# Editing a minibinder against a bacterial metal-sensitive transcriptional regulator

The target is a metal-sensitive transcriptional regulator from bacteria.

Target sequence: MDESKKRILDRLNRIEGQVRGIRGMVEQERGCYDIVKQVAAVNGALRSLGLLVLEHHLSDCVSDTLEGRMQSEELKQRLMDLFGRLSS

Starting binder sequence: MSKKELKKLIKELKEMRKQGRKILKKIEKRIKKGEDDNLEAFAAEIKAGGVPDEIVAVASKIGSLPNNKSAQQYVKIFDQIVTIAINELEKAQ

A model of the two together, with the target as the first chain:
């Protein structure tokens, strides 16, 4: 298994566990504040996962640029597009 | 690509990152002072500074965000993405 893919899948497994934890908190009638804090933690984990996925893709874009398959201006445009997608 | 083109691209990306880090310092200062208003004026100040087009785009988004913490998070993501690109390009030097 590719090292980057393994890192992504490991983080997904943790997020799945966190979501299942939220479900359990709802079933146990845990306080609203506790549940919302856990939801916020999952949102943060998903953003971090998104960056990890984009890191892998961006490495490919840089390789394409170095090998002449992509121009420097296109690379900068791709960076801004990826940034917009992750930050929205 | 030529070595000259590679150096130019790395330099341009480093300038973008430098400008982003200047923005982060200003946002941190605003947070410490509790100044969470007038992000449109803050964005206009950034744009007036003779910055790259990519930083103009960053500033435009900042002006529409609800508070300094959102702006800080937004610019930190920008720094992370640009840093990854710089590091990958530098491996080829």
């Amino acid at each position: 298994m590719d090292e980057s893919k393994k890192r992504i899948l490991d983080r997904l497994n943790r997020i799945e566990g966190q979501v299942r934890g939220i479900r359990g908190m709802v079933e146990q009638e845990r306080g609203c504040y506790d549940i919302v804090k856990q939801v916020a933690a999952v949102n943060g984990a998903l953003r971090s996962l998104g960056l990890l996925v984009l890191e892998h893709h961006l490495s490919d874009c840089v390789s394409d640029t170095l090998e002449g398959r992509m121009q420097s201006e296109e690379l900068k445009q791709r960076l801004m597009d990826l940034f917009g997608r992750l930050s929205s | 690509m030529s070595k000259k083109e590679l150096k130019k691209l790395i330099k341009e990306l480093k300038e973008m990152r430098k400008q982003g880090r200047k923005i982060l310092k200003k946002i941190e200062k605003r947070i410490k002072k509790g100044e969470d208003d007038n992000l449109e004026a803050f964005a206009a100040e950034i744009k007036a500074g003779g910055v790259p087009d990519e930083i103009v785009a960053v500033a435009s988004k900042i002006g529409s965000l609800p508070n300094n913490k959102s702006a800080q998070q937004y610019v930190k993501i920008f720094d992370q993405i640009v840093t990854i690109a710089i590091n990958e390009l530098e491996k080829a030097q």

All structures and binding effects described here are computed, not measured.

## Step 1: E54S and F78L

In the starting binder, the first reference, E54 on helix 3 touches target M80, and F78 on helix 4 lies against target M80 and F83. What happens with E54S and F78L?

Computed binding goes down sharply, and the edits are dropped. The binder can no longer be placed reliably on the target. Both side chains shrink, which may uncover a hydrophobic patch, but their effects cannot be separated.

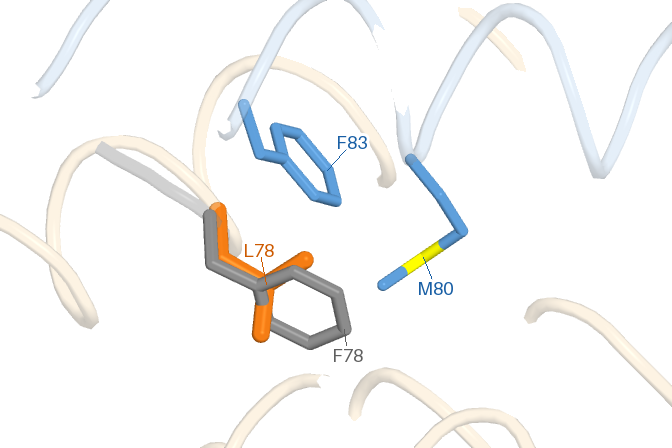
F78L beside target M80 and F83, with the old side chain in gray, the new one in orange and target residues in blue. The close-ups each come from a single predicted structure, whose polar contacts are dashed; some don't hold up in repeat predictions, and the text doesn't count them.

## Step 2: L9F and E54F

Binder L9, on helix 1, rests against target S72 and K76, while binder E54 meets target M80. How do L9F and E54F fare?

They come out far behind in the prediction, so the reference stands. No dependable binding arrangement emerges. One or both rings may be too bulky for their surroundings.

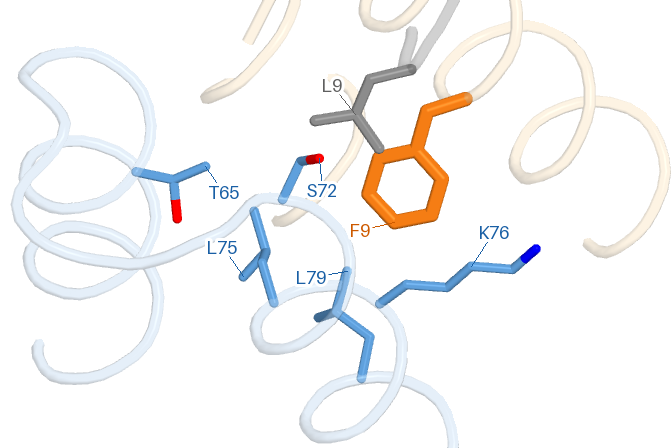
L9F with target T65, S72, L75, K76 and L79.

## Step 3: L9V and F78R

What if L9V shortens the binder's contact with target S72 and K76, while F78R replaces the ring against target M80 and F83?

The design is predicted to bind far more weakly and is set aside. Its position on the target is uncertain. Burying a charge against methionine and phenylalanine is probably costly, though the shorter valine may also contribute.

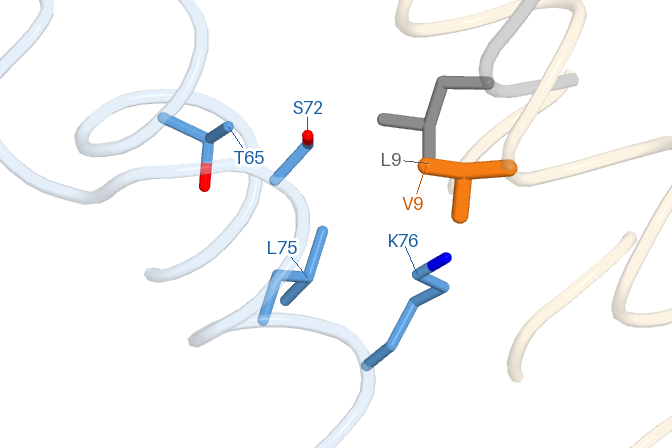
L9V with target T65, S72, L75 and K76.

## Step 4: M16R and Q73M

Binder M16, on helix 1, only grazes target K76 and M80, and binder Q73, on helix 4, just reaches target R47. What do M16R and Q73M do?

The modelled interface deteriorates, and neither edit is kept. Binder M73 settles against target R47 and binder L13 picks up target L79, but the new arginine finds no lasting partner. Its charge may be unwelcome near target K76, although the contacts give no clear explanation.

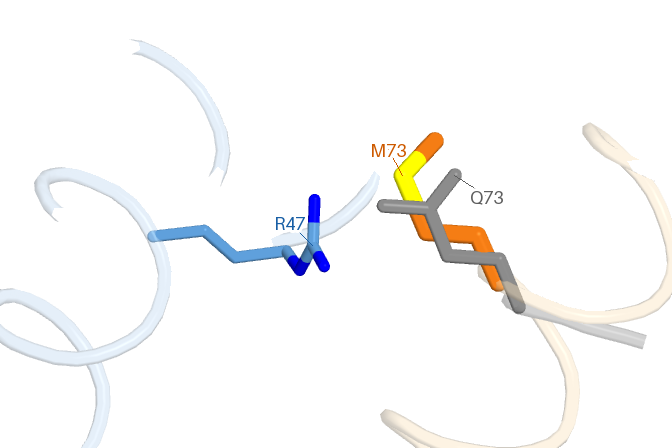
Q73M with target R47.

## Step 5: L9K

What does L9K do alone, replacing the binder leucine that touches target S72 and K76?

Predicted binding is far worse, and the leucine stays. There is no trustworthy model of the new contacts. Lysine plausibly gives up hydrophobic packing while bringing a like charge toward target K76. Such sensitivity could also underlie steps 2 and 3.

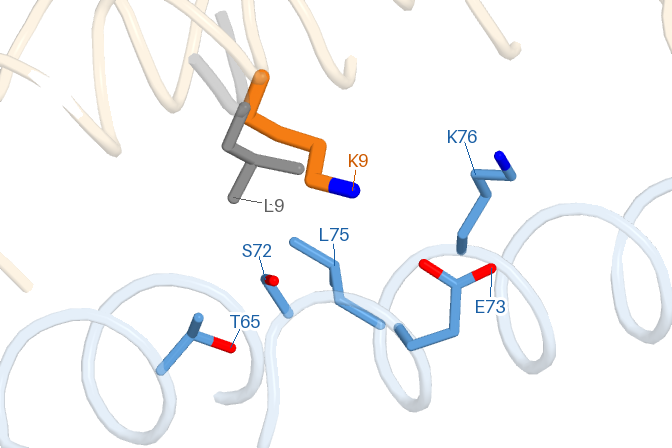
L9K with target T65, S72, E73, L75 and K76.

## Step 6: Q80S and E88R

On binder helix 4, Q80 touches target L51, while E88 lies against target S59 and V62 and hydrogen-bonds to that serine. What follows from Q80S and E88R?

Computed binding is about the same, so the reference is unchanged. Binder S80 still reaches target L51, and R88 keeps the glutamate's partners while adding a salt bridge to target E55. An exposed salt bridge may gain little in competition with water, or the other edit may offset it.

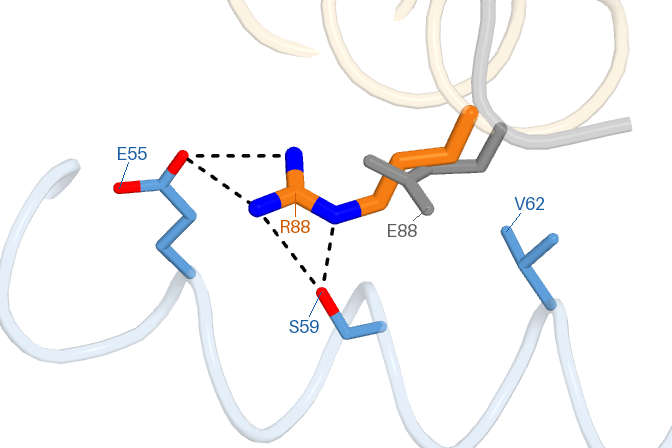
E88R with target E55, S59 and V62.

## Step 7: I84Y

Binder I84, on helix 4, sits against target E55 and L58. How does the interface respond to I84Y?

The prediction is roughly level, and the edit is not adopted. Tyrosine keeps both partners and hydrogen-bonds to the backbone of target E55, but binder E88 loses its hold on target S59. One hydrogen bond seems to be traded for another.

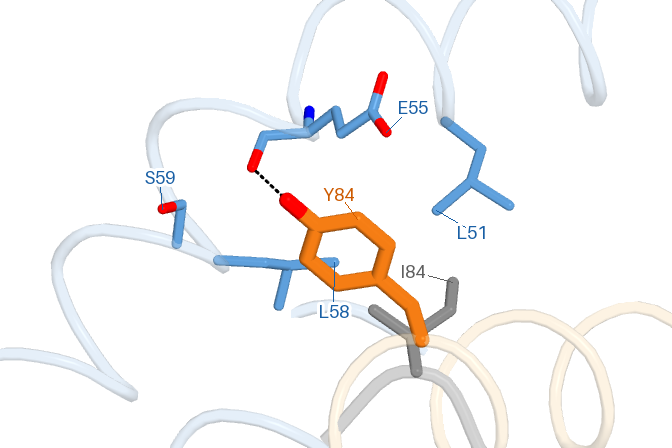
I84Y with target L51, E55, L58 and S59.

## Step 8: Y74V

What is the effect of Y74V, which removes a helix 4 ring lying against target F83 and S87?

The design is predicted to bind better and becomes the reference. Valine keeps both partners, and binder K61, on helix 3, now reaches them too, hydrogen-bonding to the backbone of target S87. The smaller side chain probably makes room for that lysine. This appears to outweigh losses elsewhere, including binder I77's contact with target F83 and binder E88's hydrogen bond to target S59.

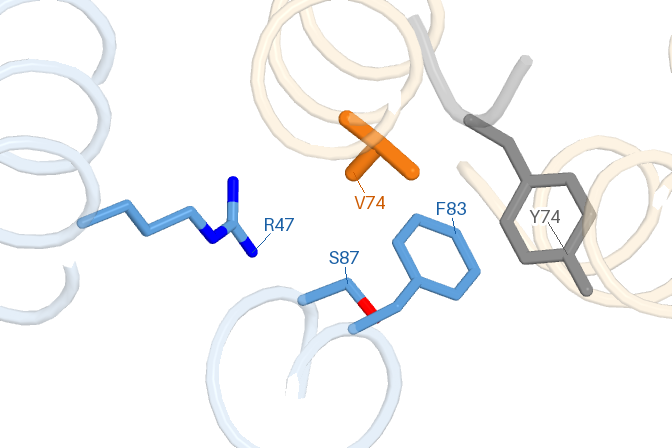
Y74V with target R47, F83 and S87.

## Step 9: I84M and E88K

In the new reference, binder I84 touches target L51 and L58, and binder E88 touches target V62. Where do I84M and E88K lead?

The modelled interface is about as good as before, and neither edit is carried forward. Methionine lies against target E55 and L58, while lysine meets target S59 and V62 and forms a salt bridge to E55. As in step 6, a design with that charge pair shows no net benefit.

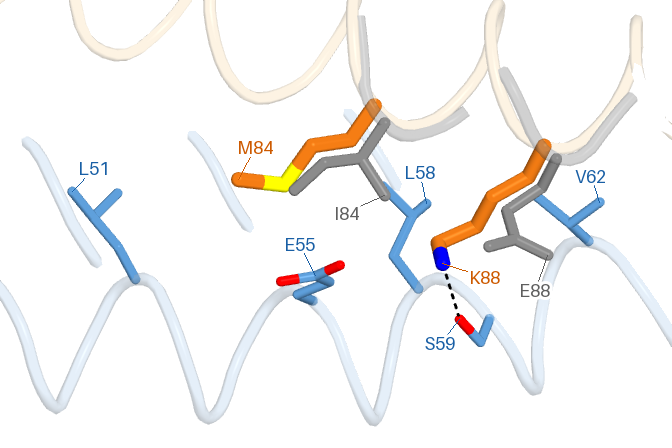
I84M and E88K with target L51, E55, L58, S59 and V62.

## Step 10: K69E and S70E

Binder K69 and S70, near the start of helix 4, have no consistent partners on the target. Do K69E and S70E make a difference?

Computed binding goes up, and both edits join the reference. Binder E69 touches target K37. Binder E70 lies against target A40 and N43, with a hydrogen bond to N43 and a salt bridge to target R47. Binder I77 also gains target L51 and F83. Acidic side chains likely suit this positively charged stretch, though neither edit can be credited alone.

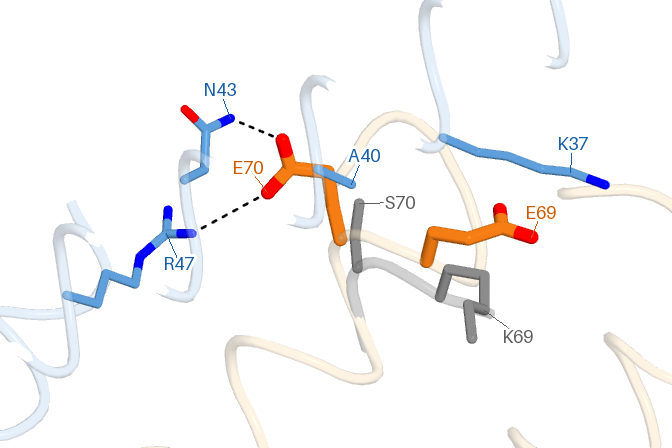
K69E and S70E with target K37, A40, N43 and R47.

## Step 11: V74L

Binder V74 contacts target F83 and S87. What happens when V74L lengthens it?

The design comes out behind in the prediction, so valine stays. Leucine keeps the same partners, but binder K61 loses its contact and hydrogen bond with target S87, and binder I77 loses target L51. Like the original tyrosine, leucine may take up space that the lysine needs.

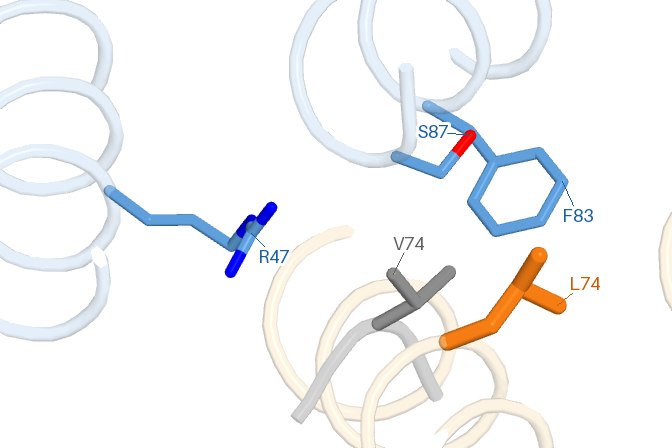
V74L with target R47, F83 and S87.

## Step 12: E69D and E70R

Binder E69 reaches target K37, and binder E70 engages target A40, N43 and R47. What comes of shortening one and reversing the other's charge, with E69D and E70R?

The pair is predicted to bind more weakly, and both glutamates are retained. Aspartate has no stable target contact. Arginine hydrogen-bonds to the backbone of target S87 but sits near target R47. Lost reach and charge repulsion are both plausible causes.

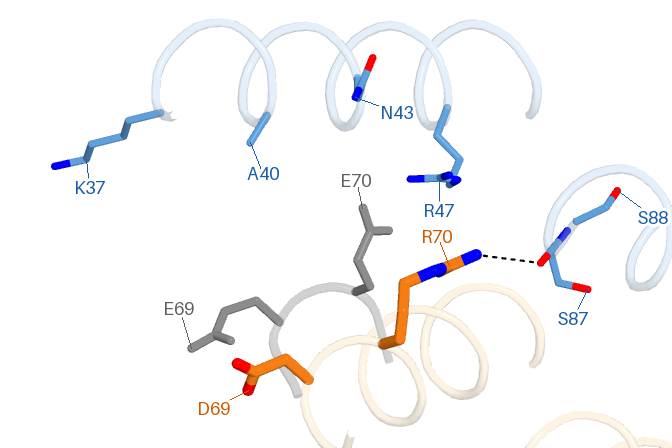
E69D and E70R with target K37, A40, N43, R47, S87 and S88.

## Step 13: I77N and A85Q

On helix 4, binder I77 nestles among target R47, L51, F83 and L86, and binder A85 faces target L79. How do the polar edits I77N and A85Q fare?

The modelled interface deteriorates badly, and the reference holds. Asparagine keeps only target L86, hydrogen-bonding to its backbone. Glutamine touches target L58, L75 and L79 and bonds to the backbone of L75. These bonds probably cannot repay the cost of placing polar groups among hydrophobic side chains.

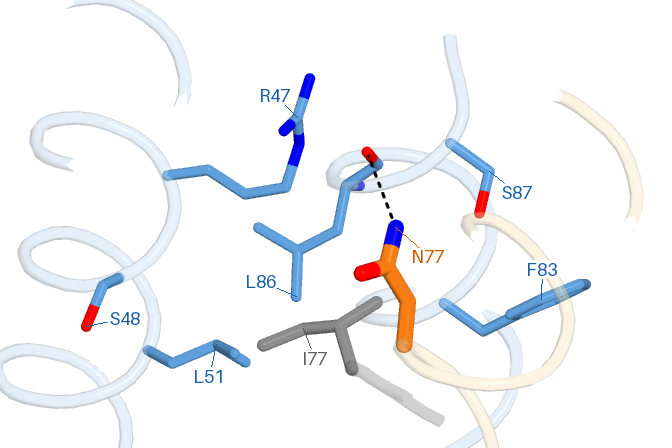
I77N with target R47, S48, L51, F83, L86 and S87.

## Step 14: A85Q

What about A85Q alone, replacing the binder alanine against target L79?

Computed binding falls steeply, so alanine stays. Glutamine contacts target V62, L75 and L79, yet a larger, polar side chain seems to fit poorly in this hydrophobic spot. Since this edit suffices for a large loss, step 13 says little about I77N itself.

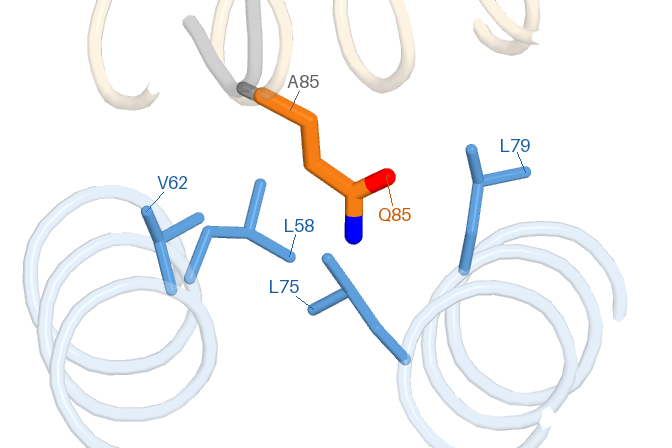
A85Q with target L58, V62, L75 and L79.

## Step 15: V58F and A92I

Binder V58, on helix 3, touches target F83, and binder A92, at the end of helix 4, touches target L66. What does enlarging both, with V58F and A92I, do?

The design comes out far behind in the prediction and is discarded. Both positions keep their partners, and binder E54 gains a salt bridge to target K76 while nearing the like-charged target E73. Binder E69 loses target K37, and binder E70 loses target A40 and its hydrogen bond to N43. Added bulk at either site may shift the whole binder.

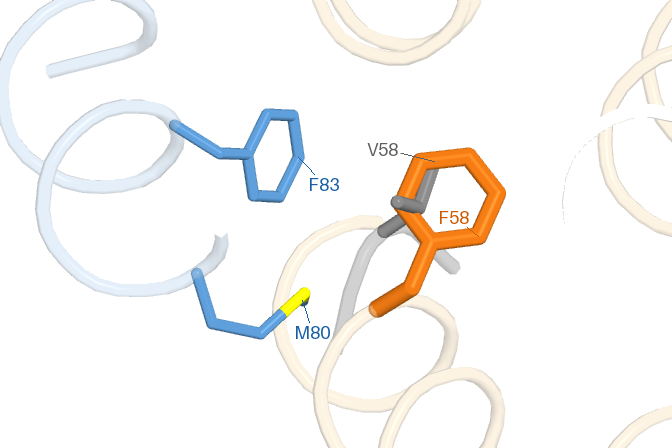
V58F with target M80 and F83.

## Step 16: I84V and A92L

With binder I84 against target L51 and L58, and binder A92 against target L66, how do I84V and A92L compare with the reference?

They are predicted to bind much worse and are not kept. Valine meets target E55 and L58, and leucine stays on target L66, but binder E69 and E70 suffer the same losses as in step 15. Both steps enlarge position 92, so bulk there may lever the helix out of place, though neither isolates it.

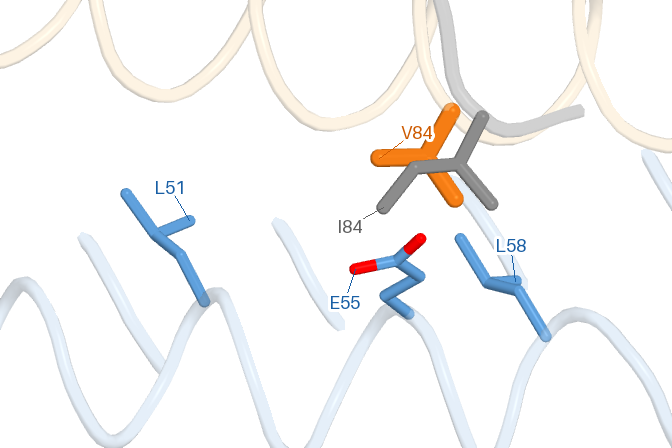
I84V with target L51, E55 and L58.

## Step 17: I23V and I77L

Binder I23, on helix 1, has no regular target contact, whereas binder I77 touches target R47, L51, F83 and L86. What results from I23V and I77L?

The design is predicted to bind more tightly and becomes the reference. Leucine keeps all those partners and adds target S87, while binder L13 gains target K76. Binder V23 stays off the interface. Leucine's shape may fit the site better, but an indirect effect of I23V cannot be excluded.

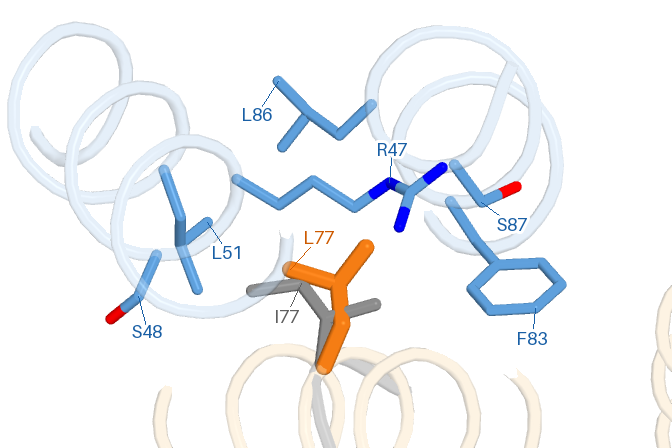
I77L with target R47, S48, L51, F83, L86 and S87.

## The final design

The best design carries I23V, K69E, S70E, Y74V and I77L, and comes out far ahead of the starting binder in the prediction, with a confidently modelled interface.

Final binder sequence: MSKKELKKLIKELKEMRKQGRKVLKKIEKRIKKGEDDNLEAFAAEIKAGGVPDEIVAVASKIGSLPNNEEAQQVVKLFDQIVTIAINELEKAQ

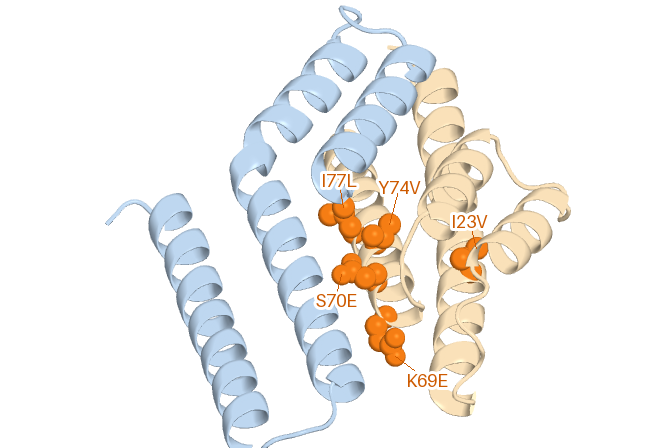
The final complex, with the target in pale blue, the binder in pale orange and side chains that differ from the start as orange spheres.

## What does this target want from a binder?

The predictions favor a hydrophobic face on binder helix 4, where L77, F78, I81, I84 and A85 cover target L51, L58, L79, M80, L82, F83 and L86. Binder L89 and A92, with M1 and L6, extend the interface to target L66. On helix 1, binder L9 meets target S72, and binder E12 forms a salt bridge with target K76.

They also favor glutamates at binder positions 69 and 70, facing target K37, N43 and R47, and a compact valine at 74, which appears to let binder K61 reach target S87. Binder positions 84 and 88 tolerate some variety, but new polar contacts there bring no evident gain.

The predictions argue against lysine at binder position 9, glutamine at 85 and larger side chains at 74. Less certainly, since the evidence comes from paired edits, they discourage replacing binder F78, enlarging A92 or putting a positive charge at 70.